Our target is alpha N-terminal protein methyltransferase 1.

Here is its sequence: MHAEVSSTQTEEFYNNAVSYWSEVPATIDGMLGGFGHISETDIRSSRMLLKQLFHSKVPPGREYALDCGAGIGRISKFLLTNLFNKVDMVEQNSCFLQAAKSYLGPSIVESKIGQMFSEGLQTFEPELGKYDVIWVQWVLGHLTDDDFVKFFKSCQKGLKPNGVIVAKENITSSDDIEVDEKDSSVTRPLSLLKLLFEKANLDCYRLVKQINFPKGLYTVYMFVLKPKKSTDGSDSLNKSNTPEDAKNAEN

And here is our starting minibinder: MISDEKMNKYLAEAIQLLYAIYGDDDYDDASLISMFLDYIEDFPGDPEERFEELIQELKEQKENQQ

The predicted pose of the binder on its target:
């Protein structure tokens, strides 16, 4: 069904989203499309997920997180800065990042916020090996399937050892994609999200349904994603089987 | 103030629920006890209300996982 998308159609898709968000107030309610009242329930479930990960046998670290599609910093303020020593933010709308400084407050900005990147996720590349957790919430509908996969491949490179990516997203109730022409986004079925993560060579270690949201909202899942061991780990080890040769060559 | 007996009942129930939700590959009893105690910080009310609400949320999580 999804034939090739032209570069012009891709540019229109992203430009329309920029136009839509330029008209949205820099408020929690604006970030949440009029559903600001769900923020506490959303954050509690997200915090419980991260706490669950911190208590596993091989937990992620707590030094550095990345907030992708950060808006005015709701998730950074109420979730990430409480659990990590430093948080970077990436948000395409520079006005939202400017508003984030007031929203977060000077104490959090000075002590907990590292870099604020004004960039779309379709072009963003995380610094290599920097993050214990990369948090991606309610922004993936603005990426084409190809840029979705590219973004998650880049995110894997940004992870520290034992680091994870958490994606929190709406899913459709059917196997169909639902397009929102107004904000230039898509809502994907669960099967497609799993396929795209697989194409990005990510293992879905945990899949957790958001509970206690009001009726009428899309079903929301949290995906805890880890880099797959090399899909042919034994074969990758075979490719790297020259350490003895390198050692002998240098002697 | 929660009696020791009631606390033990909450802990036992929480541990069973957490094993049911997450399995035992990544967790042992000590880590699940620590997780449960870490979770109760997120719930309002006096200690007993916190435990009861957390237990109820874990039951709902178990019921809604696919």
């Amino acid at each position: 069904m999804h034939a090739e998308v032209s570069s012009t159609q891709t540019e229109e898709f992203y430009n329309n989203a920029v136009s839509y968000w330029s008209e949205v107030p820099a408020t929690i309610d604006g970030m949440l499309g009029g559903f600001g009242h769900i923020s506490e329930t959303d954050i509690r479930s997200s915090r419980m997920l991260l706490k669950q990960l911190f208590h596993s046998k091989v937990p992620p670290g707590r030094e550095y997180a990345l907030d992708c599609g950060a808006g005015i910093g709701r998730i950074s303020k109420f979730l990430l800065t409480n659990l990590f020593n430093k948080v970077d933010m990436v948000e395409q709308n520079s006005c939202f990042l400017q508003a984030a400084k007031s929203y977060l407050g000077p104490s959090i900005v000075e002590s907990k916020i590292g870099q604020m990147f004004s960039e779309g996720l379709q072009t963003f590349e995380p610094e290599l090996g920097k993050y214990d957790v990369i948090w991606v919430q309610w922004v993936l509908g603005h990426l084409t399937d190809d840029d979705f996969v590219k973004f998650f491949k880049s995110c894997q490179k940004g992870l520290k050892p034992n680091g994870v990516i958490v994606a929190k997203e709406n899913i459709t109730s059917s196997d169909d994609i639902e397009v929102d022409e107004k904000d230039s986004s898509v809502t994907r079925p669960l099967s497609l999200l799993k396929l795209l993560f697989e194409k990005a060579n990510l293992d879905c270690y945990r899949l957790v349904k958001q509970i206690n949201f009001p009726k009428g909202l899309y079903t929301v899942y949290m995906f805890v994603l880890k880099p797959k061991k090399s899909t042919d780990g034994s074969d990758s080890l075979n490719k790297s089987n020259t350490p003895e040769d390198a050692k002998n060559a240098e002697n | 103030m929660i009696s020791d007996e009631k606390m033990n009942k909450y802990l036992a129930e929480a541990i069973q629920l957490l094993y049911a939700i997450y399995g035992d590959d990544d967790y042992d009893d000590a880590s699940l006890i620590s997780m449960f105690l870490d979770y109760i910080e997120d719930f309002p009310g006096d200690p007993e209300e916190r435990f009861e609400e957390l237990i109820q949320e874990l039951k709902e999580q178990k019921e809604n996982q696919q």

Every structure and binding effect I describe is a computed prediction, not a measurement.

## Design 1: M35L

We begin in the binder's second helix, where M35 rests against target Q52 and H55. When we make it leucine, predicted affinity climbs. L35 keeps both neighbours and adds target K51, while binder Q65 leaves target V208. Leucine is similarly hydrophobic but less flexible, and its shape may fit here better. This becomes the parent sequence, the one we build on.

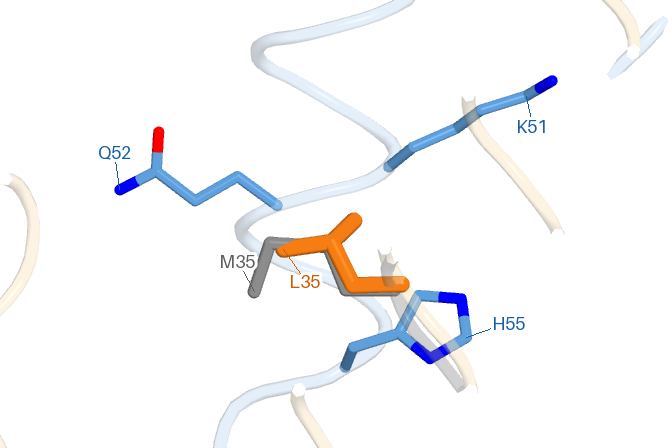
M35L beside target K51, Q52 and H55, with the old side chain gray, the new one orange and target residues blue. In every panel, a dashed line is a polar contact in that particular model; the discussion ignores those that don't recur across predictions.

## Design 2: I21E

In the binder's first helix, I21 just grazes target R206. If I had to sum up the prediction for I21E, it'd be much worse. The glutamate finds no lasting partner, and binder Y22 loses its packing against target Q52 and its backbone hydrogen bond to target R206. Despite new contacts nearby, a charge at this hydrophobic position may unsettle the helix.

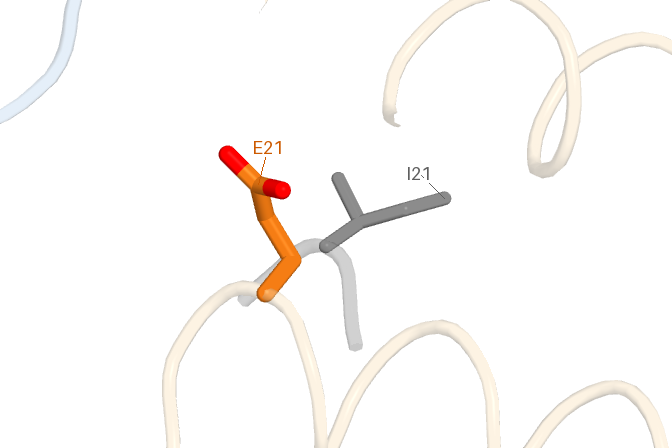
I21E, with no target residue near enough to draw.

## Design 3: D38Q

Next we put glutamine in place of the second helix's D38, which forms a salt bridge with target K51 and a hydrogen bond with target H55. The prediction classes this mutant as roughly affinity-neutral. Q38 only brushes those residues, but binder L18 now meets target Q52, so adjustments elsewhere may compensate. We keep D38.

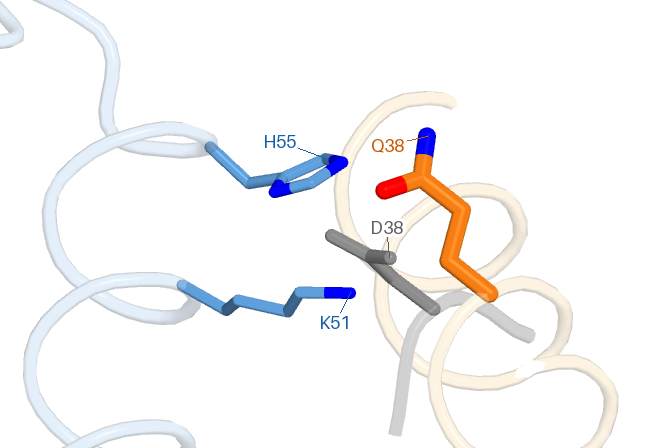
D38Q beside target K51 and H55.

## Design 4: F43E

F43, in the loop after the binder's second helix, lies against target R44. Changing it to glutamate increases predicted affinity. E43 still touches R44 and adds a salt bridge to target R47, so an acid plausibly suits this positive patch. Binder Y22 and Y27 also gain hydrogen bonds to target Q52 and R206, respectively. F43E joins M35L in the parent sequence.

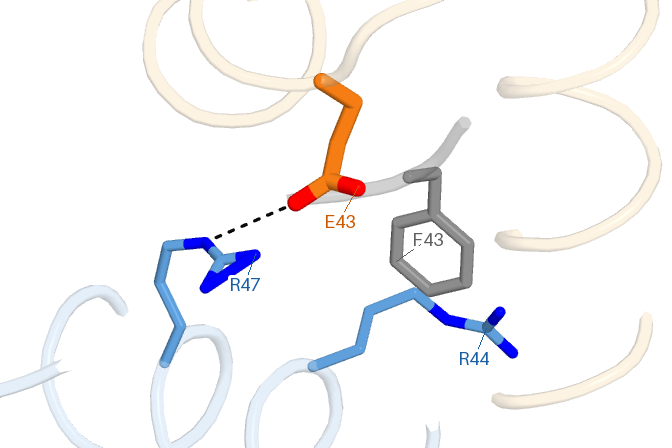
F43E beside target R44 and R47, with the old binder laid onto the new pose.

## Design 5: D25E

D25, in the loop after the binder's first helix, makes only glancing contact with target K57. When we lengthen it to glutamate, predicted affinity drops. E25 hardly engages K57 either. Elsewhere, binder Y27 and Y39 lose packing against target Q52 and K51, but the contacts offer no clear explanation. D25 stays.

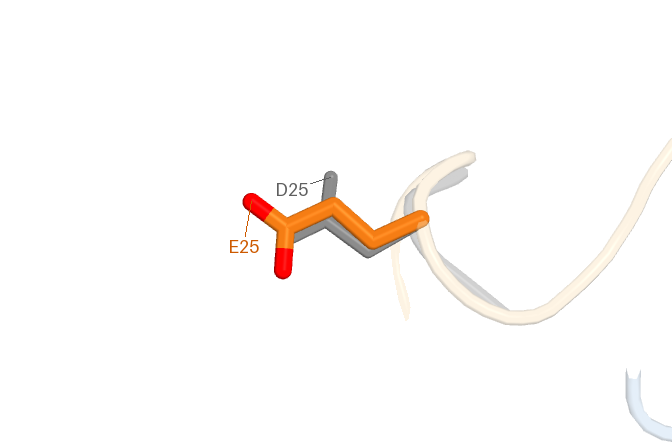
D25E, with no target residue close enough to show.

## Design 6: L18F

Back in the first helix, L18 leans on target Q52. My word for the predicted effect of L18F would be neutral. The ring keeps that contact, while binder Y22 loses its hydrogen bond to Q52 and binder D26 its salt bridge to target R206. There seems to be room for a larger hydrophobic group without any net benefit, so we keep leucine.

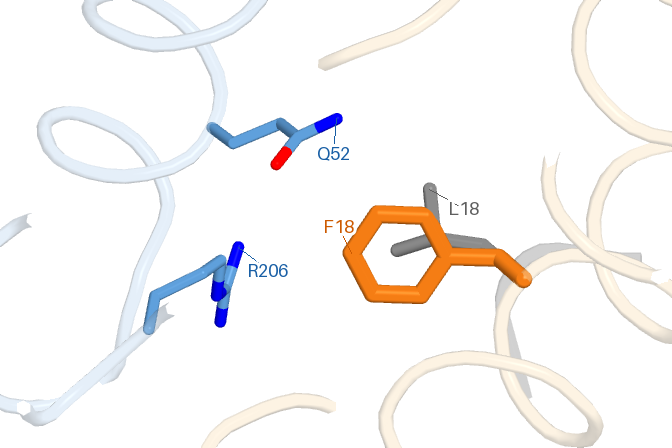
L18F beside target Q52 and R206.

## Design 7: L35M

Now we restore methionine at binder position 35, where leucine nestles against target K51, Q52 and H55. This mutant is predicted to be strongly affinity-reducing. Methionine touches the same residues, so merely reaching K51 cannot explain leucine's advantage. However, binder S34 loses its hydrogen bond to H55, and binder D38 and Y39 lose contacts with K51. Leucine may seat the whole helix better, and it stays.

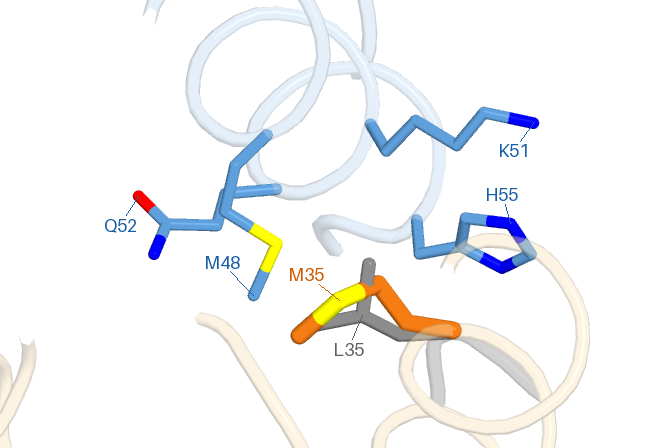
L35M among target M48, K51, Q52 and H55.

## Design 8: L35K

What about lysine in place of binder L35, against the same target K51, Q52 and H55? This mutation sharply decreases predicted affinity. No reliable bound arrangement emerges, so I have no contacts to describe. My inference is that a positive charge is costly to bury, especially beside target K51.

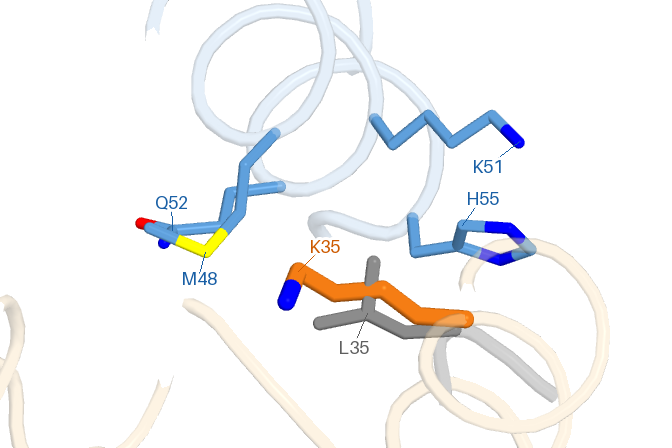
L35K with target M48, K51, Q52 and H55.

## Design 9: L35F

L35F brings an aromatic ring to leucine's spot against target K51, Q52 and H55. With this mutation, modelled affinity falls. F35 keeps those neighbours and also reaches target M48, but binder D38 loses its backbone hydrogen bond to K51, and binder Y39 its packing there. The ring may be too bulky for the helix to sit comfortably.

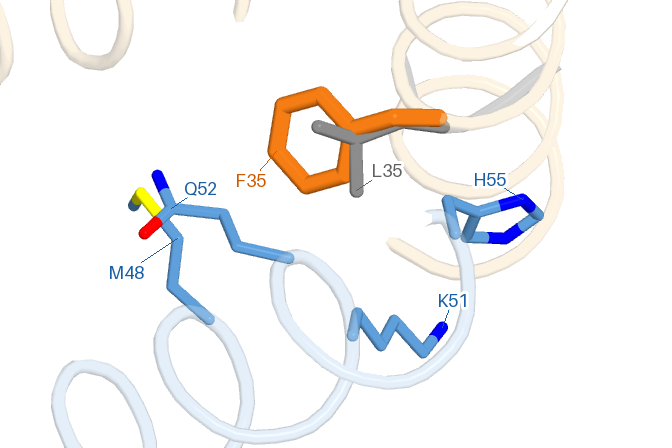
L35F among target M48, K51, Q52 and H55.

## Design 10: F36I

One step along the helix, binder F36 has no persistent contact with the target. In a word, the prediction for F36I is neutral. Isoleucine makes no lasting contact either, and probably serves as an adequate hydrophobic substitute away from the binding surface. The parent sequence keeps F36.

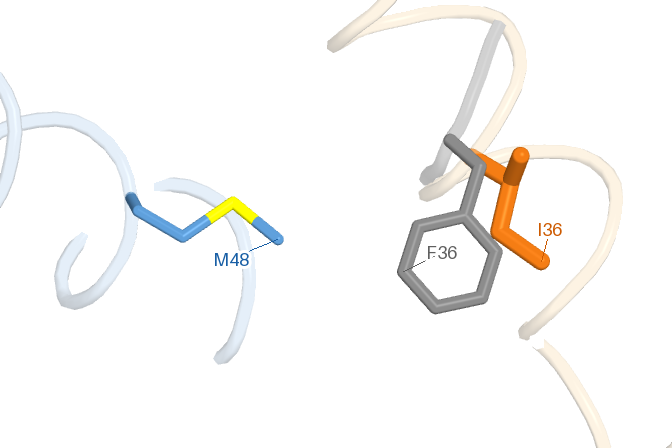
F36I with target M48.

## Design 11: E60F

In the binder's third helix, E60 rests on target I211, and we replace it with phenylalanine. The computed classification is strongly affinity-reducing. F60 retains I211 and adds target K209, while binder Y39 comes away from target K51. The local contacts don't explain so large a drop, though this position may favor a charged, well-hydrated side chain.

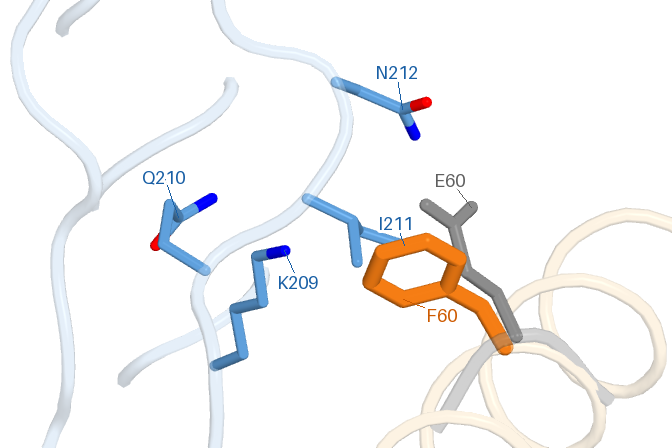
E60F beside target K209, Q210, I211 and N212.

## Design 12: S31I

S31, in the binder's second helix, skims target H55. Changing it to isoleucine leaves predicted affinity essentially unaltered. I31 settles against target H55, S56 and K57, but binder Y27 and Y39 lose packing against target Q52 and K51. The gains and losses may cancel, and we keep serine.

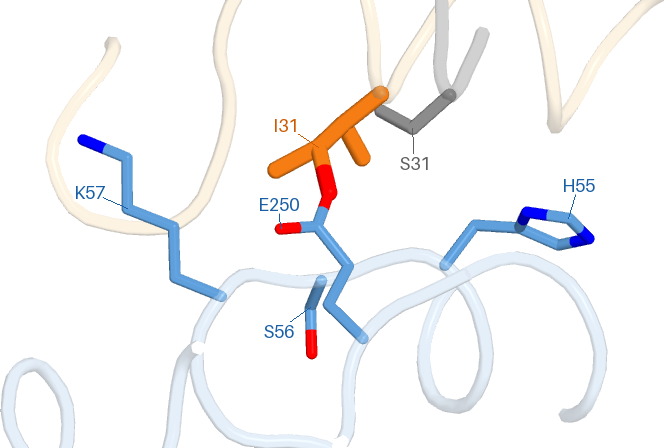
S31I with target H55, S56, K57 and E250.

## Design 13: R50N

R50, in the binder's third helix, holds its positive charge close to that of target R44. When we substitute asparagine, predicted affinity is largely preserved. N50 has no stable target partner, and binder E53 now lies against R44. Perhaps the repulsion costs little to begin with. The parent sequence is unchanged.

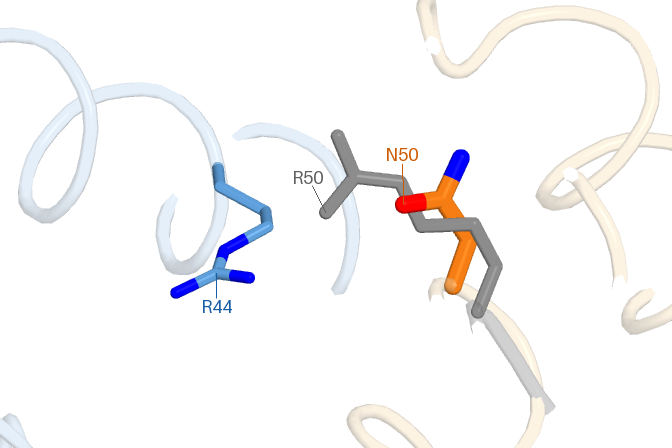
R50N beside target R44.

## Design 14: E53F

A turn further on, binder E53 lightly touches target R44. If I had to give the prediction for E53F one word, it'd be worse. The ring does press against R44, and binder R50 is no longer close to that arginine. Still, losing a negative charge near this positive patch may outweigh both changes.

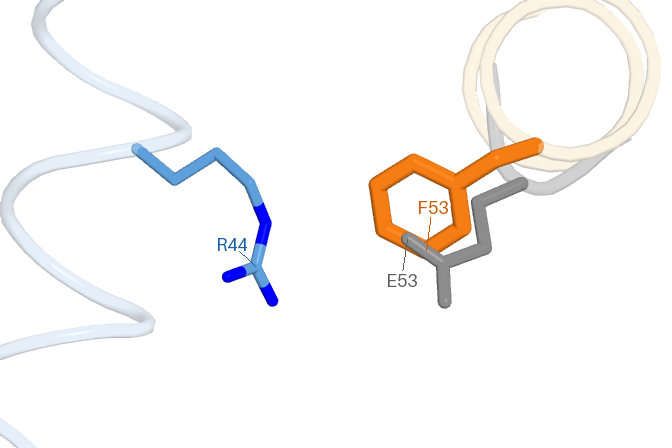
E53F beside target R44.

## Design 15: L35I

We swap binder L35, tucked against target K51, Q52 and H55, for its isomer isoleucine. The prediction puts this mutant in the strongly affinity-reducing class. I35 holds Q52 and H55 but misses K51. Binder S34 also loses its hydrogen bond to H55, and binder E57 its salt bridge to target R44. Branching closer to the backbone probably spoils the fit.

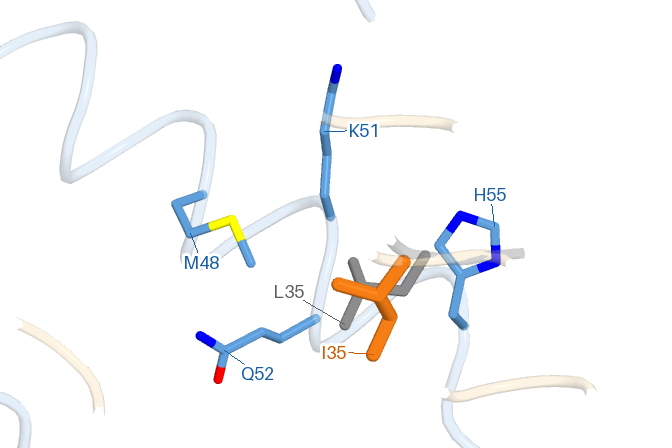
L35I among target M48, K51, Q52 and H55.

## What this target wants

The best sequence overall is design 4, which carries M35L and F43E. It is predicted to bind far better than the start, with a confidently modelled interface.

Here it is: MISDEKMNKYLAEAIQLLYAIYGDDDYDDASLISLFLDYIEDEPGDPEERFEELIQELKEQKENQQ

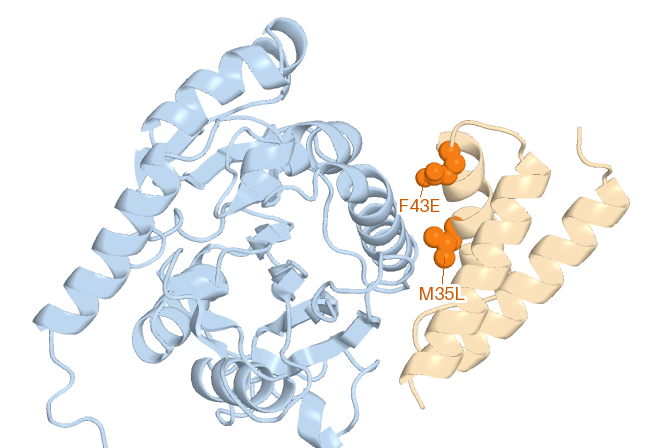
The whole final complex, with the target pale blue, the binder pale orange and the side chains that differ from the start as orange spheres.

The predictions favor leucine at binder position 35, against target K51, Q52 and H55. Shape seems to matter as well as hydrophobicity, since methionine, isoleucine, phenylalanine and lysine all fare worse. Around it, binder S34 and D38 hydrogen-bond to target H55, binder D38 and D42 pair with target K51, and binder Y39 covers target M48 and K51. Glutamine is tolerated at position 38.

They also favor acids facing target R44 and R47: glutamate beats phenylalanine at binder positions 43 and 53, and binder E57 forms a salt bridge with R44. Elsewhere in the modelled interface, the binder's tyrosines Y22 and Y27 engage target Q52 and R206, and its acidic D26 links to target K57, Y205 and R206, though these binder positions remain untested.

Finally, the predictions argue against glutamate at binder positions 21 and 25, even though both scarcely meet the target, and against phenylalanine at position 60. Be wary of adding bulk just to touch more of the target: at binder positions 31, 35, 53 and 60, larger hydrophobic side chains add contacts without improving predicted binding.